# Editing a minibinder against a PepSY domain-containing protein

The target was a PepSY domain-containing protein from Flaviflexus.

Target sequence: MPTDEPYVPKAPTTTPSTESTEGPVIIETGPTNREIFDAIERAENALDGTAIAIHTVINSYVVSVIVDDELYEVTLAGTGIFTNLIGEQDPEIEDYLEGQVVTLADAIDAAGISVPGRVDSATITLLDEVPVYIITIEDEEALYEVTVDDLNAEVLEIVEIEE

Starting minibinder: RDRYREFDDRDEFEAYLEENGLDAGELAEEFGKEYEDEDNNVAVYKDDDDRIFILSFTKDKGDYTYRVLAIADEKDGTYGVKVLSRTRR

Here is the predicted structure of the unmutated complex.
Amino acid sequence: MPTDEPYVPKAPTTTPSTESTEGPVIIETGPTNREIFDAIERAENALDGTAIAIHTVINSYVVSVIVDDELYEVTLAGTGIFTNLIGEQDPEIEDYLEGQVVTLADAIDAAGISVPGRVDSATITLLDEVPVYIITIEDEEALYEVTVDDLNAEVLEIVEIEE
Amino acid sequence: RDRYREFDDRDEFEAYLEENGLDAGELAEEFGKEYEDEDNNVAVYKDDDDRIFILSFTKDKGDYTYRVLAIADEKDGTYGVKVLSRTRR
Repeated sequence: MPTDEPYVPKAPTTTPSTESTEGPVIIETGPTNREIFDAIERAENALDGTAIAIHTVINSYVVSVIVDDELYEVTLAGTGIFTNLIGEQDPEIEDYLEGQVVTLADAIDAAGISVPGRVDSATITLLDEVPVYIITIEDEEALYEVTVDDLNAEVLEIVEIEE
Repeated sequence: RDRYREFDDRDEFEAYLEENGLDAGELAEEFGKEYEDEDNNVAVYKDDDDRIFILSFTKDKGDYTYRVLAIADEKDGTYGVKVLSRTRR
């Protein structure tokens, strides 16, 4: 007495035969946020480290990643991933990362709520020996520098950068 | 002033690299390889069909040290640089 399991397709994803017109043009939460978070994750996974900065350039990303106390640049261009050891990182940043509360991605997300636009860069840095995130965001009119605190992801300041 | 600067063509891009002490001829021979020297300059690679050249390097000028990204997309004929950071020496 054969017991047929419920119809469960085990075949690999079938050939796409749907005529969907909304698929590839759907913009999720922002024009670059998904790509930026993906780039951060890919860079962190490549080195098993922690991202502290990202820059967007044309169709590419450069992510600064800390592994132990060493700073690396991870370049993402097309499908390529390239890594380069830059040197040592500031010990105070290293100490913060061990107890990290606000991630680079969290800070980017918080900045984007306050200033909608395309993220040009984001980095953690020391302001008077206190860690903060600085996110630069470009909209149709200007480039903005958004400062986000490292404990609550609170926007502390927004400054228009002169061009 | 611009965060990203494009050049009109490859010759201007290579001239910029030469002005900054980067031998464009040597870098072209290392194209498609990971390249690293004592100053942590990175030369880079390309994928299968795209001829993308990416180099990040350290530039000292005045009281500042810069990390600079140079990128060329040979498929589109796009050549540019972006300052990644500036720190006071």

All structures and outcomes here were computed, not measured, with each design judged at its predicted interface.

## Facing the target's His55 and Asn84

Trial 1 made the edits Val42Thr and Val83Ser in the starting binder, the first incumbent. Val42, in strand 3, had no steady target contact, and Val83, in strand 6, only grazed the target's His55. The variant ranked far lower and could not be placed reliably on the target. Such sparse contacts did not explain the drop, though more polar side chains may have weakened the binder's own sheet.

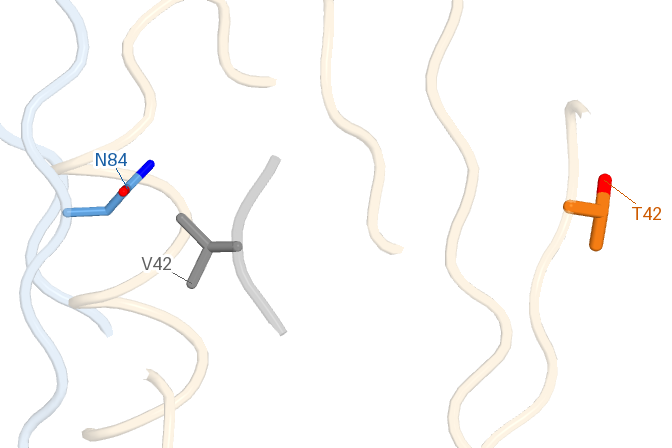
Val42Thr near the target's Asn84, overlaid on the earlier pose, with the old side chain gray, the new one orange and target residues blue. Dashes in these pictures mark polar contacts in a single prediction; the discussion ignores those that don't recur across predictions.

Trial 2 combined Arg1Asn with Leu84Ser. Arg1, in a loop, lay against the target's Glu163, while Leu84, in strand 6, touched the target's His55 and hydrogen-bonded to it through the binder's backbone. Computed binding went down, and the pose was uncertain. Serine keeps that backbone, so lost side-chain packing at either position was a plausible cause.

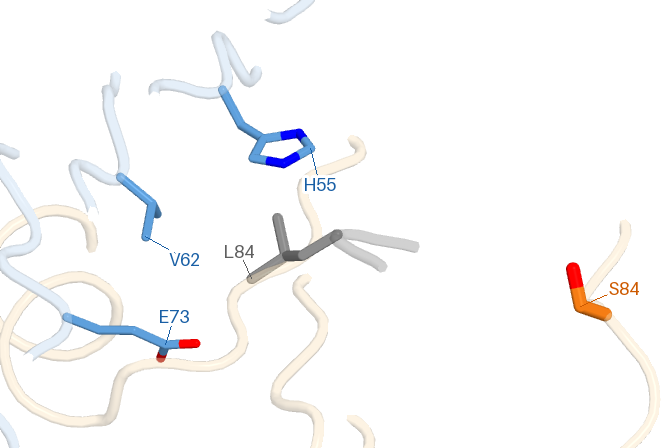
Leu84Ser, overlaid on the earlier pose, with the target's His55, Val62 and Glu73.

In trial 3, Arg3His and Val42Gln replaced a loop residue and a strand residue, neither in steady contact with the target. The ranking hardly moved, and the incumbent stayed. His3 remained uninvolved, while Gln42 hydrogen-bonded to the backbone of the target's Thr83 and rested against its Asn84. New contacts alone did not guarantee a gain.

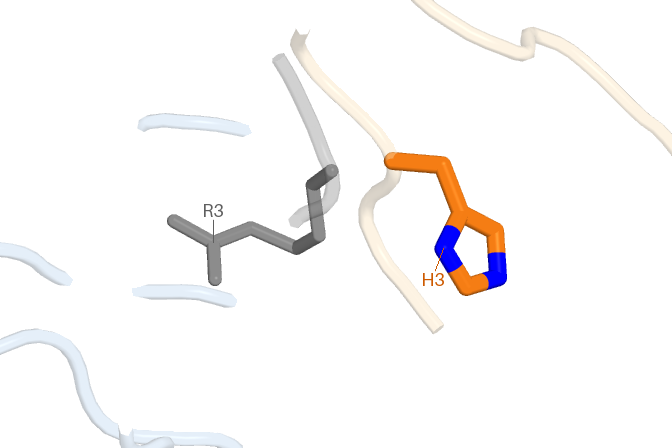
Arg3His, with the old binder overlaid on the new pose and no target residue close enough to draw.

## Around the target's Glu73 and Ile86

Trial 4 paired Val42Gln with Arg67Trp. Unlike the uninvolved Val42, Arg67 in strand 5 formed a salt bridge with the target's Glu73 and leaned on its Ile86. The variant was predicted to bind far more weakly, with no dependable pose. Since Gln42 had been tolerated in trial 3, suspicion fell on the bulky, uncharged tryptophan.

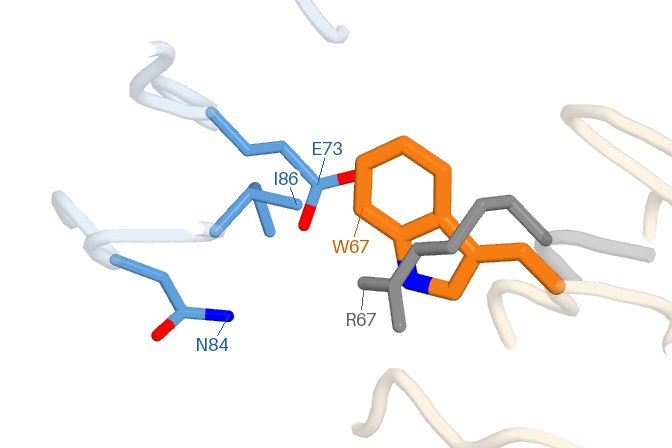
Arg67Trp beside the target's Glu73, Asn84 and Ile86.

Trial 5 introduced Asn40Met and Leu84Tyr. The loop residue Asn40 touched the target's Ile86 and hydrogen-bonded to its backbone, and Leu84 met the target's His55. This design ranked far lower, its placement unresolved. Methionine cannot replace the amide's hydrogen bond, and tyrosine may have been too large for leucine's space.

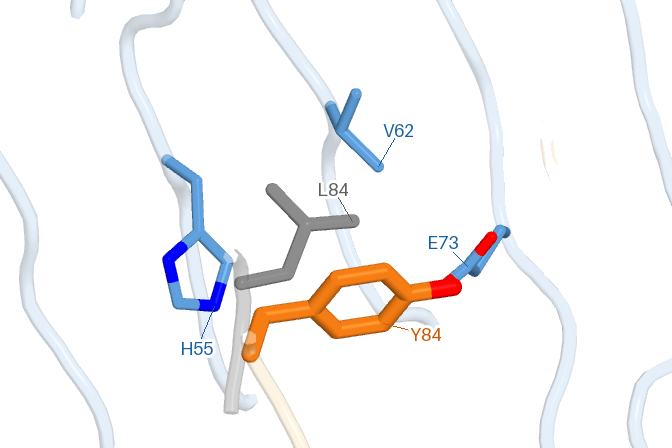
Leu84Tyr among the target's His55, Val62 and Glu73.

Trial 6 made Asn40Leu and Arg67Lys, changing two residues that touched the target's Ile86, one also paired with its Glu73. Computed binding fell sharply, and no trustworthy pose emerged. Keeping the positive charge did not rescue this pair: lysine may have lacked arginine's reach, or losing Asn40 may have been enough.

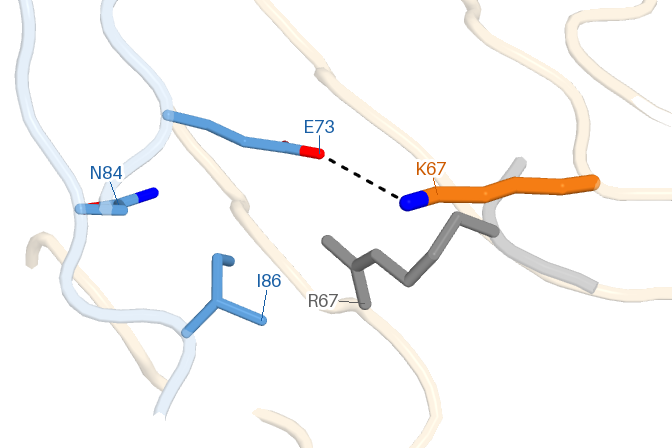
Arg67Lys with the target's Glu73, Asn84 and Ile86.

Trial 7 tested Lys46Ile and Arg67Tyr. Lys46, in strand 3, brushed the target's Phe82, and Arg67 held the salt bridge to its Glu73. The variant ranked lower and its pose was doubtful. Every replacement of Arg67 had now lost ground, suggesting that arginine suited this acidic partner, although none had been tested alone.

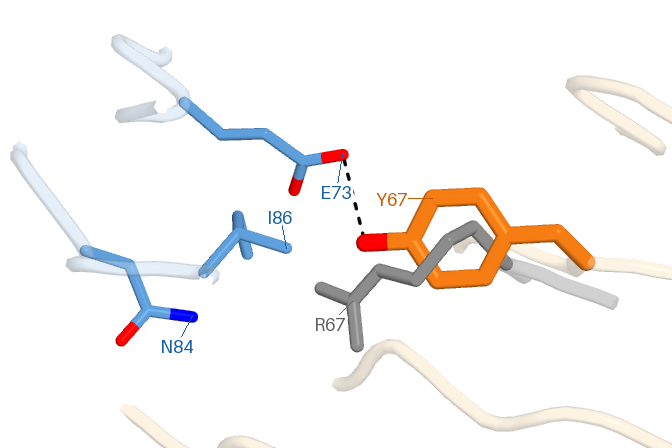
Arg67Tyr facing the target's Glu73, Asn84 and Ile86.

## Near the target's Asp120 and Phe82

Trial 8 brought Thr78Ser and Lys82Arg into strand 6. Thr78 skimmed the target's Ile58. Lys82 lay across the target's His55 and Val57, hydrogen-bonded to the backbones of its Thr56 and Asp120, and formed a salt bridge with that aspartate. Computed binding rose sharply, making this the new incumbent.

Arg82 kept lysine's contacts and added a hydrogen bond to the side chain of the target's Thr56, probably because its broad guanidinium group can serve several partners. Ser78 settled against the target's Ile58. Elsewhere, the binder's Glu6 reached that isoleucine, and its Tyr4 and Asp50 bonded to the target backbone at Ile58 and Thr79, respectively. The binder's Arg1 and Leu69 lost contact with the target's Glu163 and Val57, respectively. Neither edit could be credited alone.

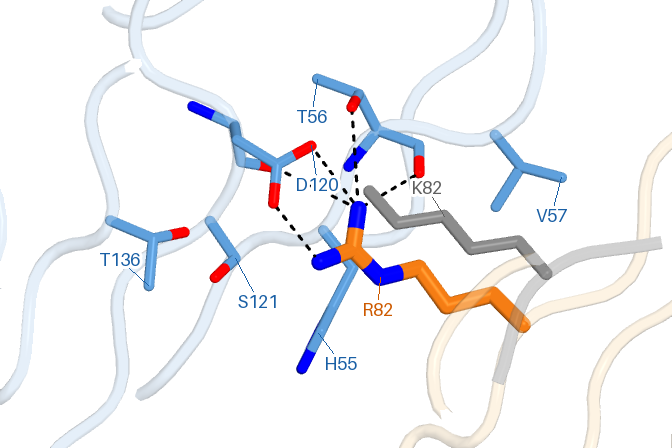
Lys82Arg with the target's His55, Thr56, Val57 and Asp120.

Trial 9 applied Ser56Arg and Arg82Asn to this incumbent. Ser56, in strand 4, hydrogen-bonded to the target's Glu73 and Asn84, while Arg82 engaged its His55, Thr56, Val57 and Asp120. The result ranked far lower and lacked a credible pose. Asparagine is short and cannot form a salt bridge, and arginine may have crowded serine's small site.

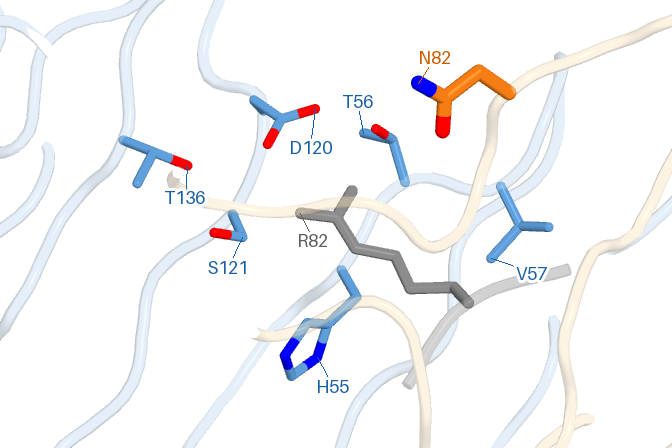
Arg82Asn, overlaid on the earlier pose, near the target's His55, Thr56, Val57 and Asp120.

Trial 10 combined Ile54Phe and Val83Arg. Ile54, in strand 4, sat against the target's Thr75 and Phe82, whereas Val83 had only glancing contact with its His55. Predicted binding was far weaker, and the arrangement was uncertain. A phenyl ring may not have fitted, or losing valine may have unsettled the strand, as suspected in trial 1.

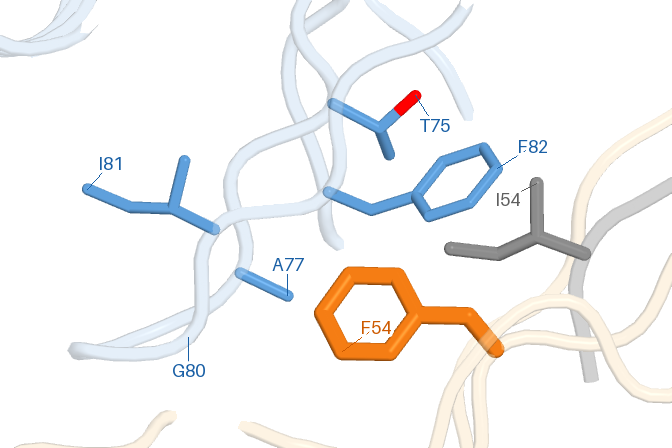
Ile54Phe near the target's Thr75, Ala77 and Phe82.

## The target's Val57–Val62 hairpin and surrounding sheet

Trial 11 made Glu34Ser and Leu69Val. Glu34 sat in a loop without lasting target contact, and Leu69, in strand 5, touched the target's Val62. The variant was predicted to bind more tightly and became the incumbent. Ser34 stayed clear of the target, Val69 kept leucine's contact, and the binder's Ile52 gained one with the target's Gly78. The smaller, strand-favoring valine may have let the sheets settle together, though a contribution from Ser34 could not be excluded.

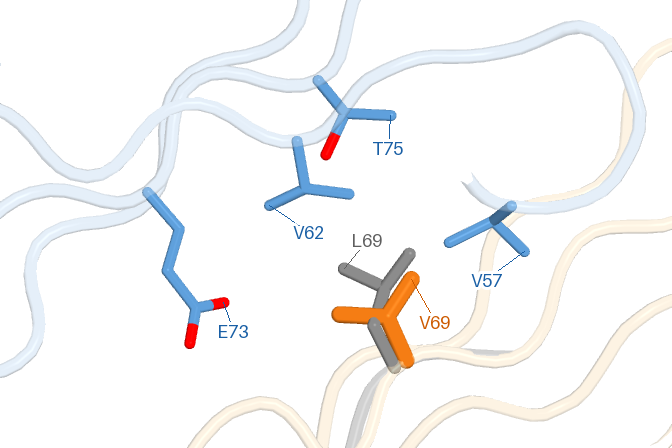
Leu69Val among the target's Val57, Val62, Glu73 and Thr75.

Trial 12 introduced Tyr4Lys and Tyr45Phe. Tyr4, in strand 1, touched the target's Val57 and hydrogen-bonded to the backbone of its Ile58. Tyr45, in strand 3, did likewise with the target's Phe82 and Thr83. Computed binding dropped steeply, leaving no reliable pose. Both hydroxyls were gone, and lysine probably suited the hydrophobic patch poorly.

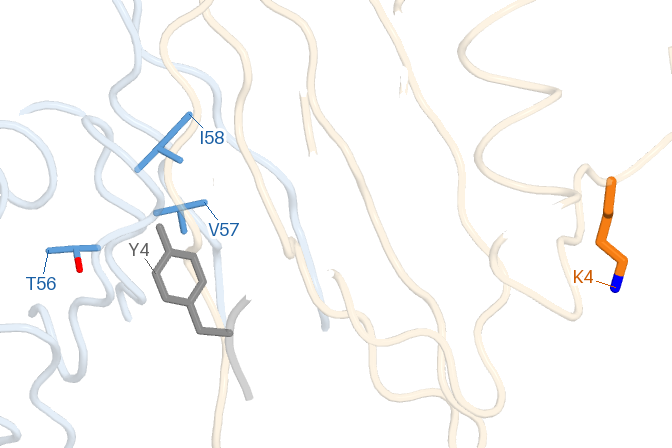
Tyr4Lys, overlaid on the earlier pose, beside the target's Thr56, Val57 and Ile58.

In trial 13, the edits were Glu6His and Asp47Val. Glu6, in strand 1, rested on the target's Ile58, and Asp47, in strand 3, grazed its Phe82. The design ranked lower. Val47 made fuller contact with that phenylalanine, and the binder's Arg82 gained a hydrogen bond to the target's Ser121, but His6 scarcely reached the target's Ile58. The binder's Ile52, Ser56 and Ser78 also lost contacts, which apparently outweighed the gains.

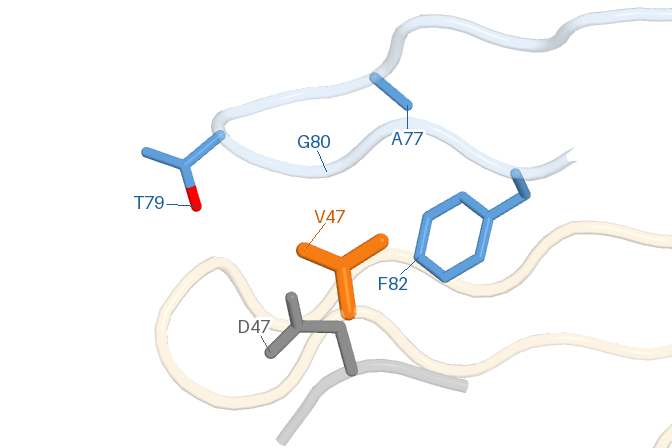
Asp47Val near the target's Ala77, Thr79, Gly80 and Phe82.

Trial 14 paired Tyr4Ile with Gly80Val. Tyr4 engaged the target's Val57 and Ile58, which Gly80, in strand 6, only skirted. The variant ranked far lower. Val80 pressed against both, but Ile4 lost tyrosine's hydrogen bond and merely brushed the target. The binder's Asp50 and Ile52 left the target's Gly78, and its Ser56 lost the bond to the target's Asn84. Added bulk at position 80 may have shifted the binder.

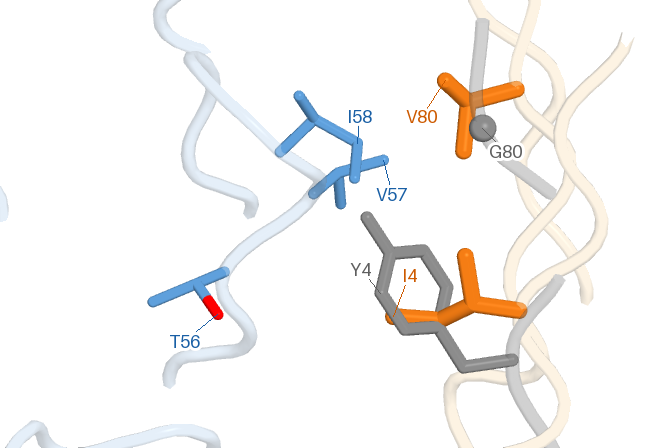
Tyr4Ile and Gly80Val with the target's Thr56, Val57 and Ile58.

Trial 15 placed Asn41Arg and Ala43Phe in strand 3, where the old residues lightly touched the target's Ile86 and Asn84, respectively. Computed binding went far down, and the pose could not be trusted. Little contact had been at stake, so crowding by the much larger side chains was a plausible explanation.

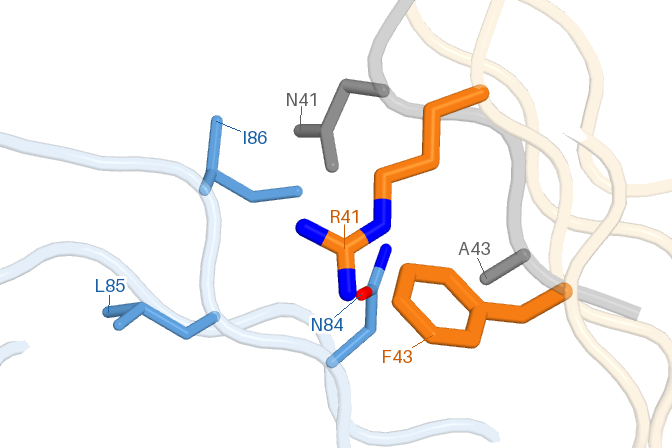
Asn41Arg and Ala43Phe, overlaid on the earlier pose, near the target's Asn84, Leu85 and Ile86.

Trial 16 tested Asp47Asn and Ile71Ala. Asp47 brushed the target's Phe82, and Ile71, in strand 5, nestled against its Val57 and Ile58. The variant was predicted to bind more weakly. Asn47 grazed the target's Ala77 instead, while Ala71 kept both partners but probably filled the space less well. The binder's Ala43 and Val69 gained contacts, but its Tyr4 and Glu6 lost interactions with the target's Ile58, and its Ile52 left the target's Gly78.

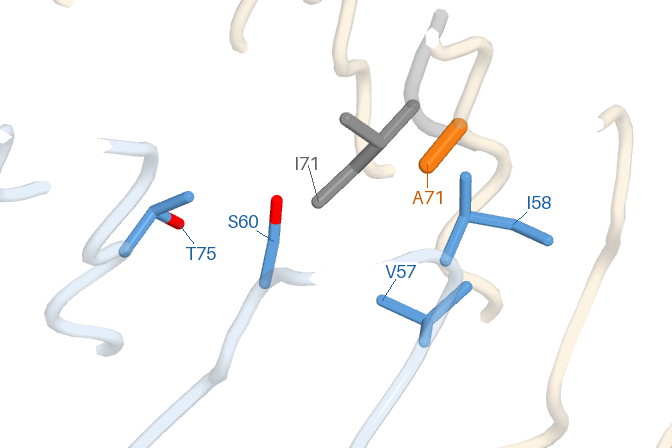
Ile71Ala beside the target's Val57, Ile58, Ser60 and Thr75.

Trial 17 made Gly80Ala and Arg82Val. Gly80 skirted the target's Val57 and Ile58, and Arg82 spanned its His55, Thr56, Val57 and Asp120. This design ranked far lower. Ala80 met the target's Ile58, and Val82 still touched its His55 and Val57, but arginine's hydrogen bonds and salt bridge vanished. The binder's Glu6 and Asp50 lost contacts too. Hydrophobic packing apparently could not replace the polar network.

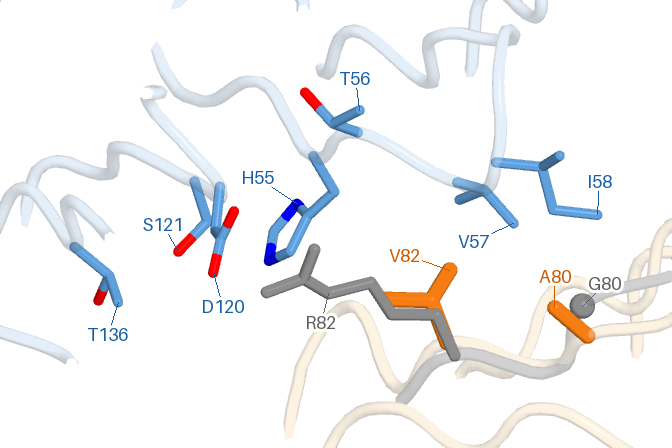
Arg82Val and Gly80Ala with the target's His55, Thr56, Val57, Ile58 and Asp120.

## What the target favored

The best design came from trial 11 and carried Glu34Ser, Leu69Val, Thr78Ser and Lys82Arg. It ranked far higher than the start, with a confidently predicted interface.

Final minibinder: RDRYREFDDRDEFEAYLEENGLDAGELAEEFGKSYEDEDNNVAVYKDDDDRIFILSFTKDKGDYTYRVVAIADEKDGSYGVRVLSRTRR

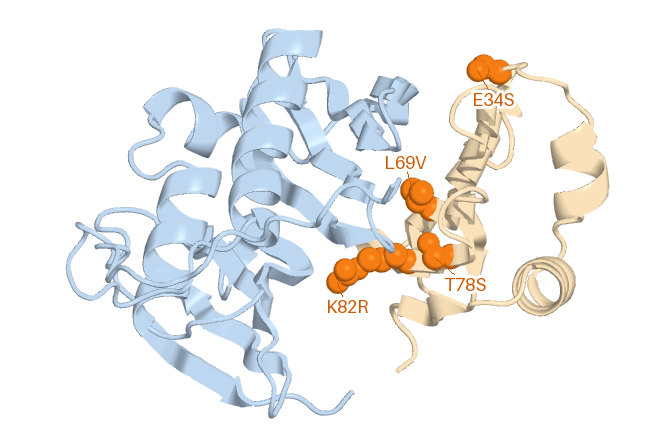
The final complex, with the target pale blue, the binder pale orange and side chains that differ from the start as orange spheres.

The predictions favored long, positively charged side chains opposite the target's acids: binder Arg82 at Asp120 and Thr56, and binder Arg67 at Glu73. Between the proteins, they favored medium aliphatic residues, with binder Ile54 against the target's Thr75 and Phe82, Val69 against its Val62, Ile71 against its Val57 and Ile58, and Leu84 against its His55. The binder's Tyr4 and Tyr45 combined packing with hydrogen bonds to the target backbone, and its small Ser56, Ser78 and Gly80 suited their sites.

The predictions argued against stripping the charge from either arginine, replacing the tyrosines or Val83, or adding bulk at binder positions 43, 54, 56, 80 and 84. Because every trial changed two residues, these preferences remained inferences about individual positions.